The surface this nanobody covers on its target, a VRR-NUC domain-containing protein from a viral metagenome, is a stretch of β-strand flanked by helices and loops, with hydrophobic side chains lying among charged ones. Every structure and outcome here is predicted by computation, not measured. Residues are numbered sequentially along each chain, not by an antibody scheme.

Target: MIVKLKISEADWQQTVIELAKLSGWSVAHFRSVRVQRKDGSVYYQTPVQADGSGFVDLILAKEGHSVVFAELKVGRNKPSPEQKAWLELLASCPNSQVFLWYPEDFEDVKWILLGGQNNETGGINHGR

Starting binder: QVQLVESGGGLVQAGDSLTLSCAASGRTISNYAVGWFRQHPGKEREFVASIARASRRTYYADSVKGRFTISRDDVKNMVYLQMNSLKPEDTAVYYCAAGLRSGVLDDPDDVDYWGQGTQVTVSS

Folding the sequences together gives this model.
């Protein structure tokens, strides 16, 4: 049984962002923010317009690589229906890569960010 | 929507080998981690093996490590489980699974799509 790591989502996001930057990726982070209404009630939203509800946490780009969209979760937290819809929609798009990562997936994250070759054909060897 | 259909189950003797296949349709599995779970009579589904979406890193339950091998063929939209040195304790219904989680798919709650299951029975 794989042991679940006890880490906050904020710390997990920072870990992935820092690894990506050290690996030469440009990173945009779309973080959720606390919003207080005039009546004093509170909700959380990512400050994006139009169909932006549930958009992914991170966009990562590096010259010569496919654009990466990543949703980050910890523990038993699952993507919301809006987040799942975005993940599936982006996954259907050509020329992009979409990931849902938990801390236990860190080896997969490192493989992708440090030099995984799934977005390039021909020049780098997967057994050619 | 992804639809998963298992095949290759059956009755075998202890020590035999068997290959399970899972055919996916509706969408390519290239965007999903895939895996196998099994359910013993009267028990909950338990993790058997998974293979990560991109890195192809494989994960196995301790009870099958060294005997079972998971693989995937994203061009053919297939998932495979090679089962060697089968034991009576491997008797179960085996389920193909796919999930949006990109790495390890070892928690049934992370599974987004299940197959119908195929029975594997290992007699002594």
């Amino acid at each position: 049984m794989i042991v679940k790591l006890k880490i906050s989502e904020a710390d997990w996001q920072q870990t992935v962002i820092e690894l990506a930057k050290l690996s030469g990726w440009s990173v945009a982070h779309f973080r959720s923010v606390r919003v207080q209404r005039k009546d004093g009630s509170v909700y959380y939203q990512t400050p994006v317009q139009a169909d932006g509800s549930g958009f992914v946490d991170l966009i990562l780009a590096k010259e010569g690589h496919s654009v990466v969209f990543a949703e980050l979760k910890v523990g038993r937290n699952k993507p919301s229906p809006e987040q799942k819809a975005w993940l599936e929609l982006l996954a259907s798009c050509p020329n992009s890569q979409v990931f849902l990562w938990y801390p236990e997936d860190f080896e997969d994250v490192k493989w992708i960010l440090l030099g995984g070759q799934n977005n390039e054909t021909g020049g780098i060897n997967h057994g050619r | 929507q992804v639809q998963l259909v298992e095949s290759g189950g059956g009755l075998v003797q202890a020590g035999d080998s068997l290959t399970l296949s899972c055919a996916a349709s509706g969408r390519t599995i290239s965007n999903y981690a895939v895996g196998w779970f099994r359910q013993h009579p009267g028990k909950e589904r338990e993790f058997v093996a998974s293979i990560a979406r991109a890195s192809r890193r494989t994960y196995y339950a301790d009870s099958v490590k060294g005997r079972f091998t998971i693989s995937r063929d994203d061009v053919k939209n297939m998932v495979y489980l090679q089962m060697n040195s089968l034991k009576p304790e491997d008797t179960a219904v085996y389920y193909c699974a796919a999930g949006l989680r990109s790495g390890v798919l070892d928690d049934p709650d992370d599974v987004d799509y299940w197959g119908q299951g195929t029975q594997v029975t290992v007699s002594s």

The first step makes L100F, G103L and D106E in CDR3, and predicted binding is impaired. The binder's Phe100 spreads over target Leu87, Glu88, Ala91 and Leu100, its Leu103 meets target Asp105, and its Glu106 only grazes target Ile2. Meanwhile, binder Ser102 loses its hydrogen bonds to the backbone of target Leu100, and binder Arg27 its salt bridge to Glu88. The added packing apparently fails to repay these losses, and the starting design remains the running best.

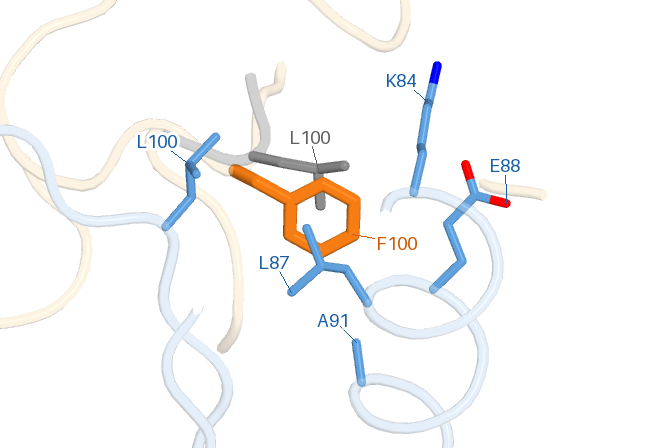
L100F beside target Lys84, Leu87, Glu88, Ala91 and Leu100, with the old side chain gray, the new one orange and target residues blue. Only one of the repeated predictions is pictured each time, with dashes for its possible hydrogen bonds; the text follows the consensus of the predictions, so the two can differ.

Should the binder carry S55T and R57K in CDR2 and D112N in CDR3, its predicted affinity rises. Thr55 keeps serine's hydrogen bonds to target Asp108 and, with an extra methyl group, packs against Glu107 and Asp108 as well as Trp111. Lys57 lets go of target Glu107, while Asn112 trades a salt bridge with target Lys84 for a hydrogen bond to Glu88. The Leu100 residues of the two chains also form a backbone hydrogen bond. No mutation can be credited alone, and all three enter the running best.

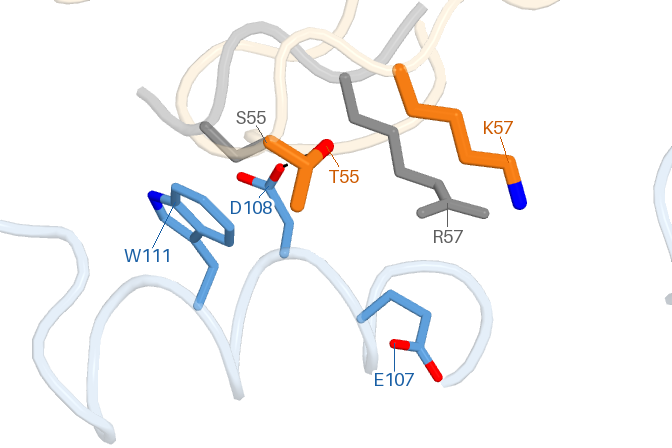
S55T and R57K with target Glu107, Asp108 and Trp111.

S102R, in CDR3, likely gives a far poorer binder. Ser102 lies against target Asp108 and hydrogen-bonds to Trp101 and the Leu100 backbone; with arginine, no reliable complex is predicted. The site probably lacks room for so long a side chain, and serine stays.

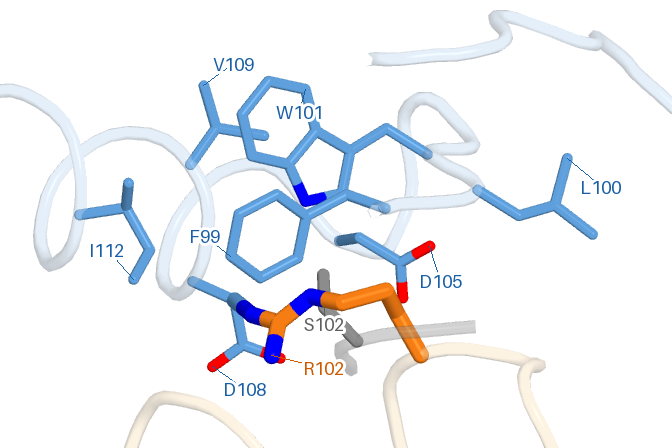
S102R among target Phe99, Leu100, Trp101, Asp105 and Asp108.

With N31V in CDR1 and R101L and V104N in CDR3, the variant is predicted to bind far less strongly. Position 31 still only brushes target Ala91. Leu101 touches target Leu100 but forfeits arginine's salt bridge to Asp105 and packing on Tyr102, and polar Asn104 leaves target Ile2. The binder shifts on the surface. The lost charge is a plausible contributor, and the set is dropped.

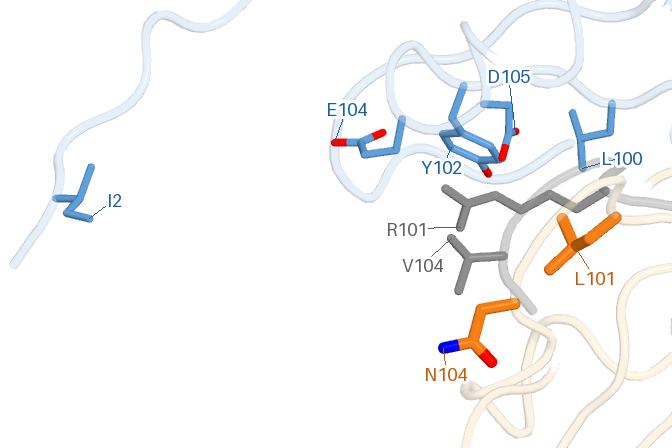
R101L and V104N near target Ile2, Leu100, Tyr102 and Asp105.

Against the target, the CDR2 variant T55H performs worse than the running best in prediction. Histidine still touches target Trp111 but gives up the hydrogen bonds to Asp108. A small hydroxyl-bearing residue seems better suited to that carboxylate, so threonine stays.

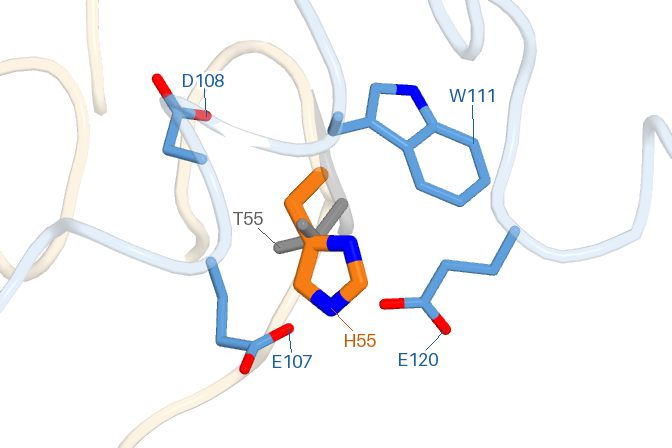
T55H with target Glu107, Asp108 and Trp111.

D109Q, in CDR3, may leave the binder about equally potent, as modelled. Aspartate scarcely reaches target Lys78, whereas the longer glutamine rests against it. This peripheral contact seems to add little, and the mutation is not kept.

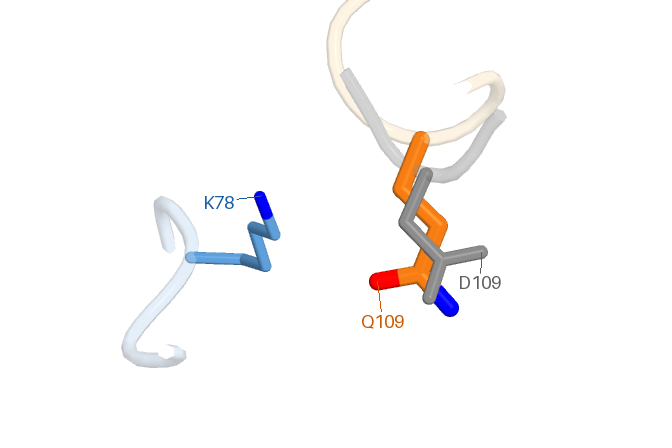
D109Q beside target Lys78.

Predicted binding is impaired by D107E, also in CDR3. Both acids form a salt bridge with target Lys78, but with glutamate the backbone hydrogen bonds from binder Ala54 to target Asp108 and between the Leu100 residues disappear. The extra methylene may nudge the binder out of position, and aspartate is retained.

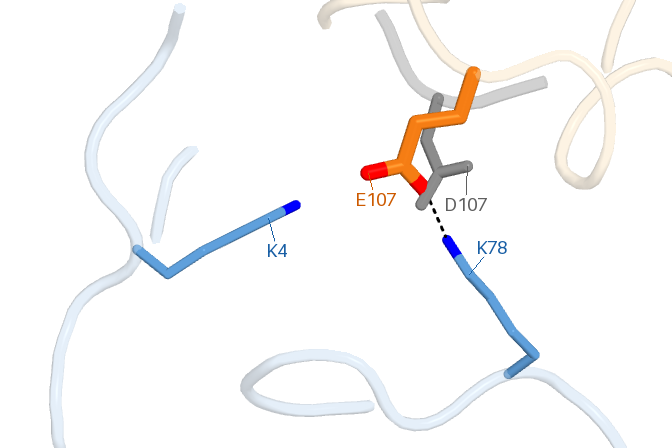
D107E with target Lys4 and Lys78.

Should CDR3 carry D110S, N112E and Y113D, expected affinity falls steeply. Ser110 offers target Lys78 a hydrogen bond in place of a salt bridge. Glu112 touches target Lys84 but brings negative charge close to Glu88, and Asp113 loses tyrosine's packing and hydrogen bond on that same glutamate. Each could contribute, and none is carried forward.

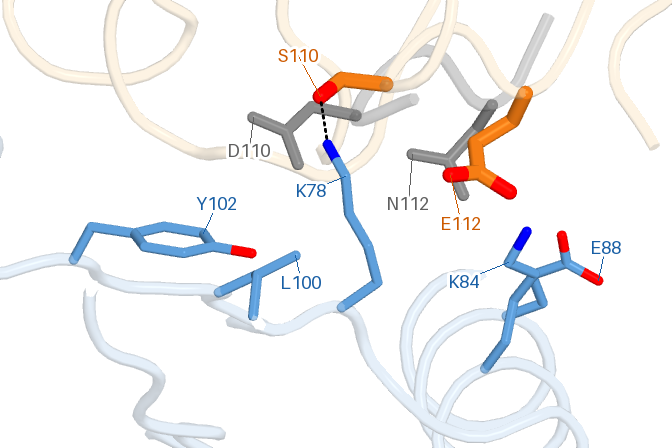
N112E and D110S near target Lys78, Lys84 and Glu88.

Y59N, in CDR2, likely makes a poorer binder and is discarded. Neither residue touches the target consistently. The backbone hydrogen bond between the Leu100 residues is lost, but the contacts do not explain why.

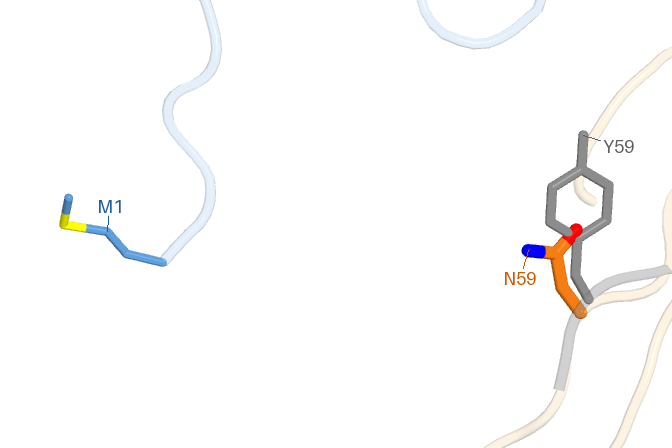
Y59N with target Met1.

Assessed alone, the CDR3 mutation N112E is predicted to bind less strongly than the running best. Glutamate gains a salt bridge to target Lys84 but replaces asparagine's hydrogen bond to Glu88 with a like-charge encounter. Backbone hydrogen bonds from binder Thr55 and Leu100 also go. Repulsion may outweigh the new ion pair, and the neutral amide stays.

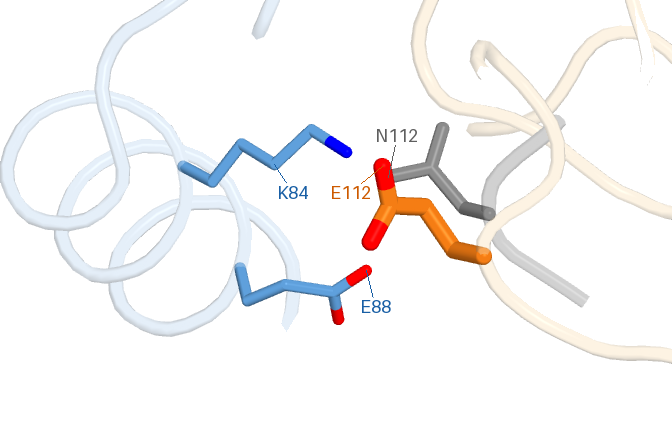
N112E with target Lys84 and Glu88.

The CDR3 variant D107G performs worse in the model and is set aside. Glycine abandons target Lys78, and a new salt bridge from binder Asp106 to target Lys4 does not compensate. Together with D107E, this suggests that both the charge and the length of aspartate matter.

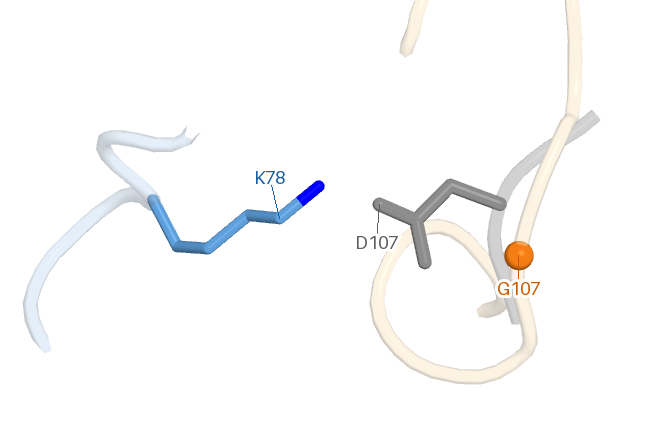
D107G beside target Lys78.

R53F and A54L in CDR2, with R101K in CDR3, may render the binder far less potent, by prediction. Phe53 stays on target Phe99 but cannot make arginine's hydrogen bonds to Gln97 and the Val98 backbone. Leu54 packs more widely, reaching target Phe99 and Ile124, while Lys101 loses the salt bridge to Asp105. The binder moves, and its residues 54 and 55 no longer hydrogen-bond to target Asp108. Crowding by leucine is one possible cause, and all three are dropped.

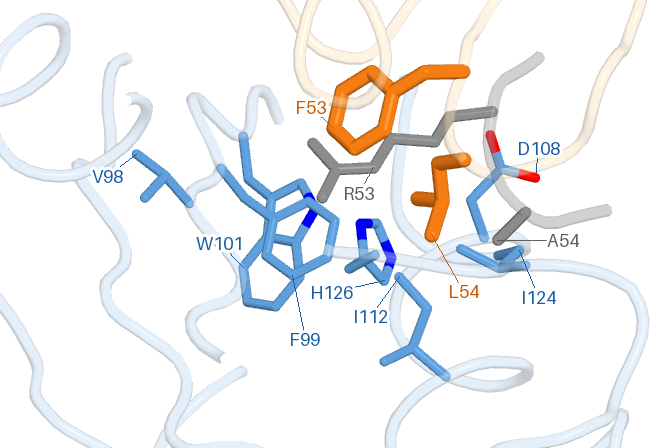
A54L and R53F among target Val98, Phe99, Asp108, Ile112 and Ile124.

Predicted binding is severely impaired by D110G in CDR3. The salt bridge to target Lys78 vanishes, as does the backbone hydrogen bond from binder Thr55 to target Asp108. Glycine may also loosen the loop. Asp110 stays, and its removal could help explain the earlier result with D110S, N112E and Y113D.

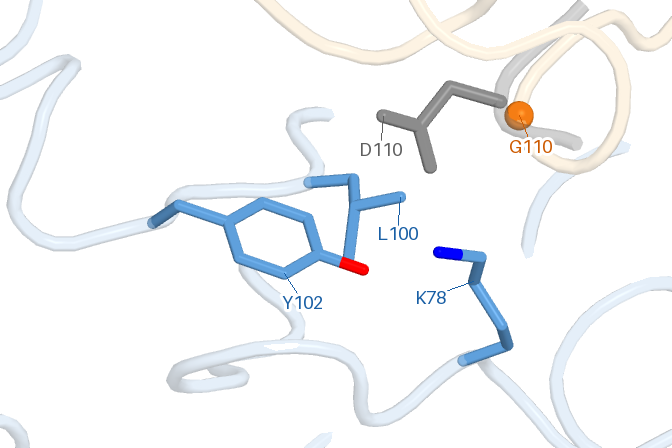
D110G with target Lys78, Leu100 and Tyr102.

Should the binder carry R27T, R53L and R101Y, one in each CDR, its predicted affinity drops sharply. Thr27 loses the salt bridge to target Glu88, Leu53 keeps only the packing on Phe99, and Tyr101 leaves Asp105 and Tyr102 for target Leu100. The binder again shifts. Removing these arginines plausibly weakens its hold on the target's acids, and the set is not kept.

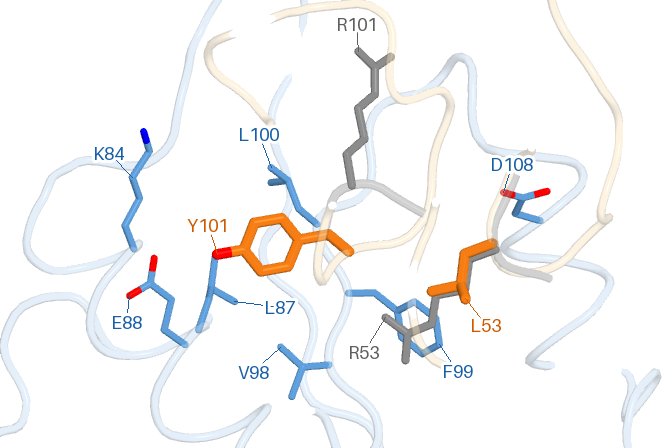
R101Y and R53L near target Glu88, Val98, Phe99, Leu100 and Asp108.

L100Y, in CDR3, likely gives a better binder. Tyrosine preserves leucine's packing on target Leu87 and Ala91 and its backbone hydrogen bond to target Leu100, then adds packing on Val98 and Glu88 and a hydrogen bond to Glu88. A ring with a polar tip appears to suit this hydrophobic patch and its acidic edge. Phenylalanine was tried only with other mutations, so the hydroxyl's share is uncertain. Tyr100 joins the running best.

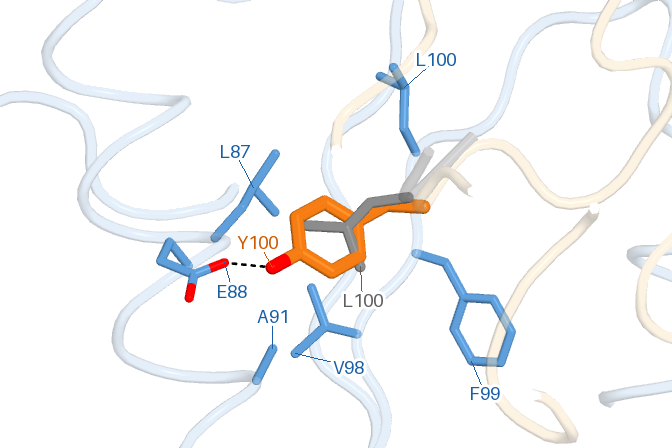
L100Y against target Leu87, Glu88, Ala91, Val98 and Leu100.

The CDR2 variant R53W is predicted to bind more strongly than this new running best. Tryptophan gives up arginine's hydrogen bonds to target Gln97 and Val98 but covers Ile112 as well as Phe99, while binder Asn31 takes over hydrogen bonding to Gln97. The broad indole probably buries more hydrophobic surface, enough to offset the loss of binder Ala54's backbone bond to target Asp108. Phenylalanine and leucine here contacted only Phe99, though other mutations accompanied them. Trp53 is kept.

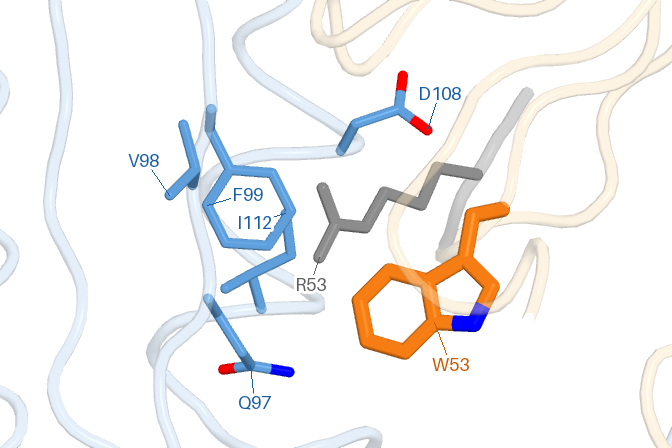
R53W with target Gln97, Val98, Phe99, Asp108 and Ile112.

The best design overall combines R53W, S55T, R57K, L100Y and D112N. It is predicted to bind far better than the starting design, with a confidently modelled interface.

Final binder: QVQLVESGGGLVQAGDSLTLSCAASGRTISNYAVGWFRQHPGKEREFVASIAWATRKTYYADSVKGRFTISRDDVKNMVYLQMNSLKPEDTAVYYCAAGYRSGVLDDPDDVNYWGQGTQVTVSS

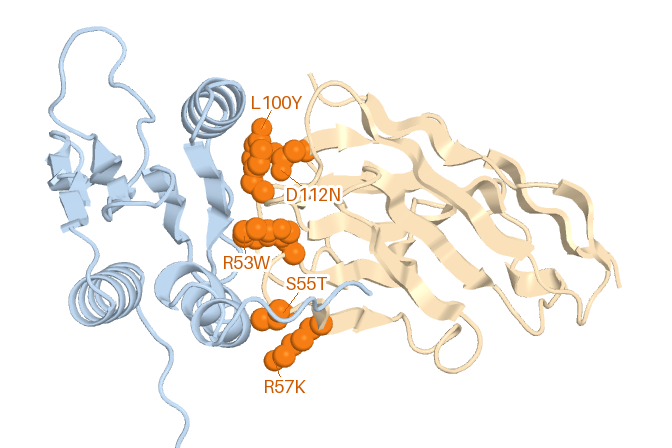
The whole final complex, with the target pale blue, the binder pale orange and side chains that differ from the start as orange spheres.

For this target, the predictions favor large aromatic residues on the hydrophobic patches: binder Trp53 over target Phe99 and Ile112, and binder Tyr100 over target Leu87, Ala91 and Val98. They favor small polar residues where the chains approach closely, with binder Thr55 at target Asp108 and binder Ser102 at target Leu100 and Trp101. Around these, binder Asp107 and Asp110 should pair with target Lys78. Binder Arg101 at target Asp105, and binder Arg27 and Tyr113 at target Glu88, also look worth keeping, although they were changed only in combinations. The predictions argue against bulk at binder positions 55 and 102, glutamate at 112 beside target Glu88, lengthening Asp107, and removing either acid that holds Lys78.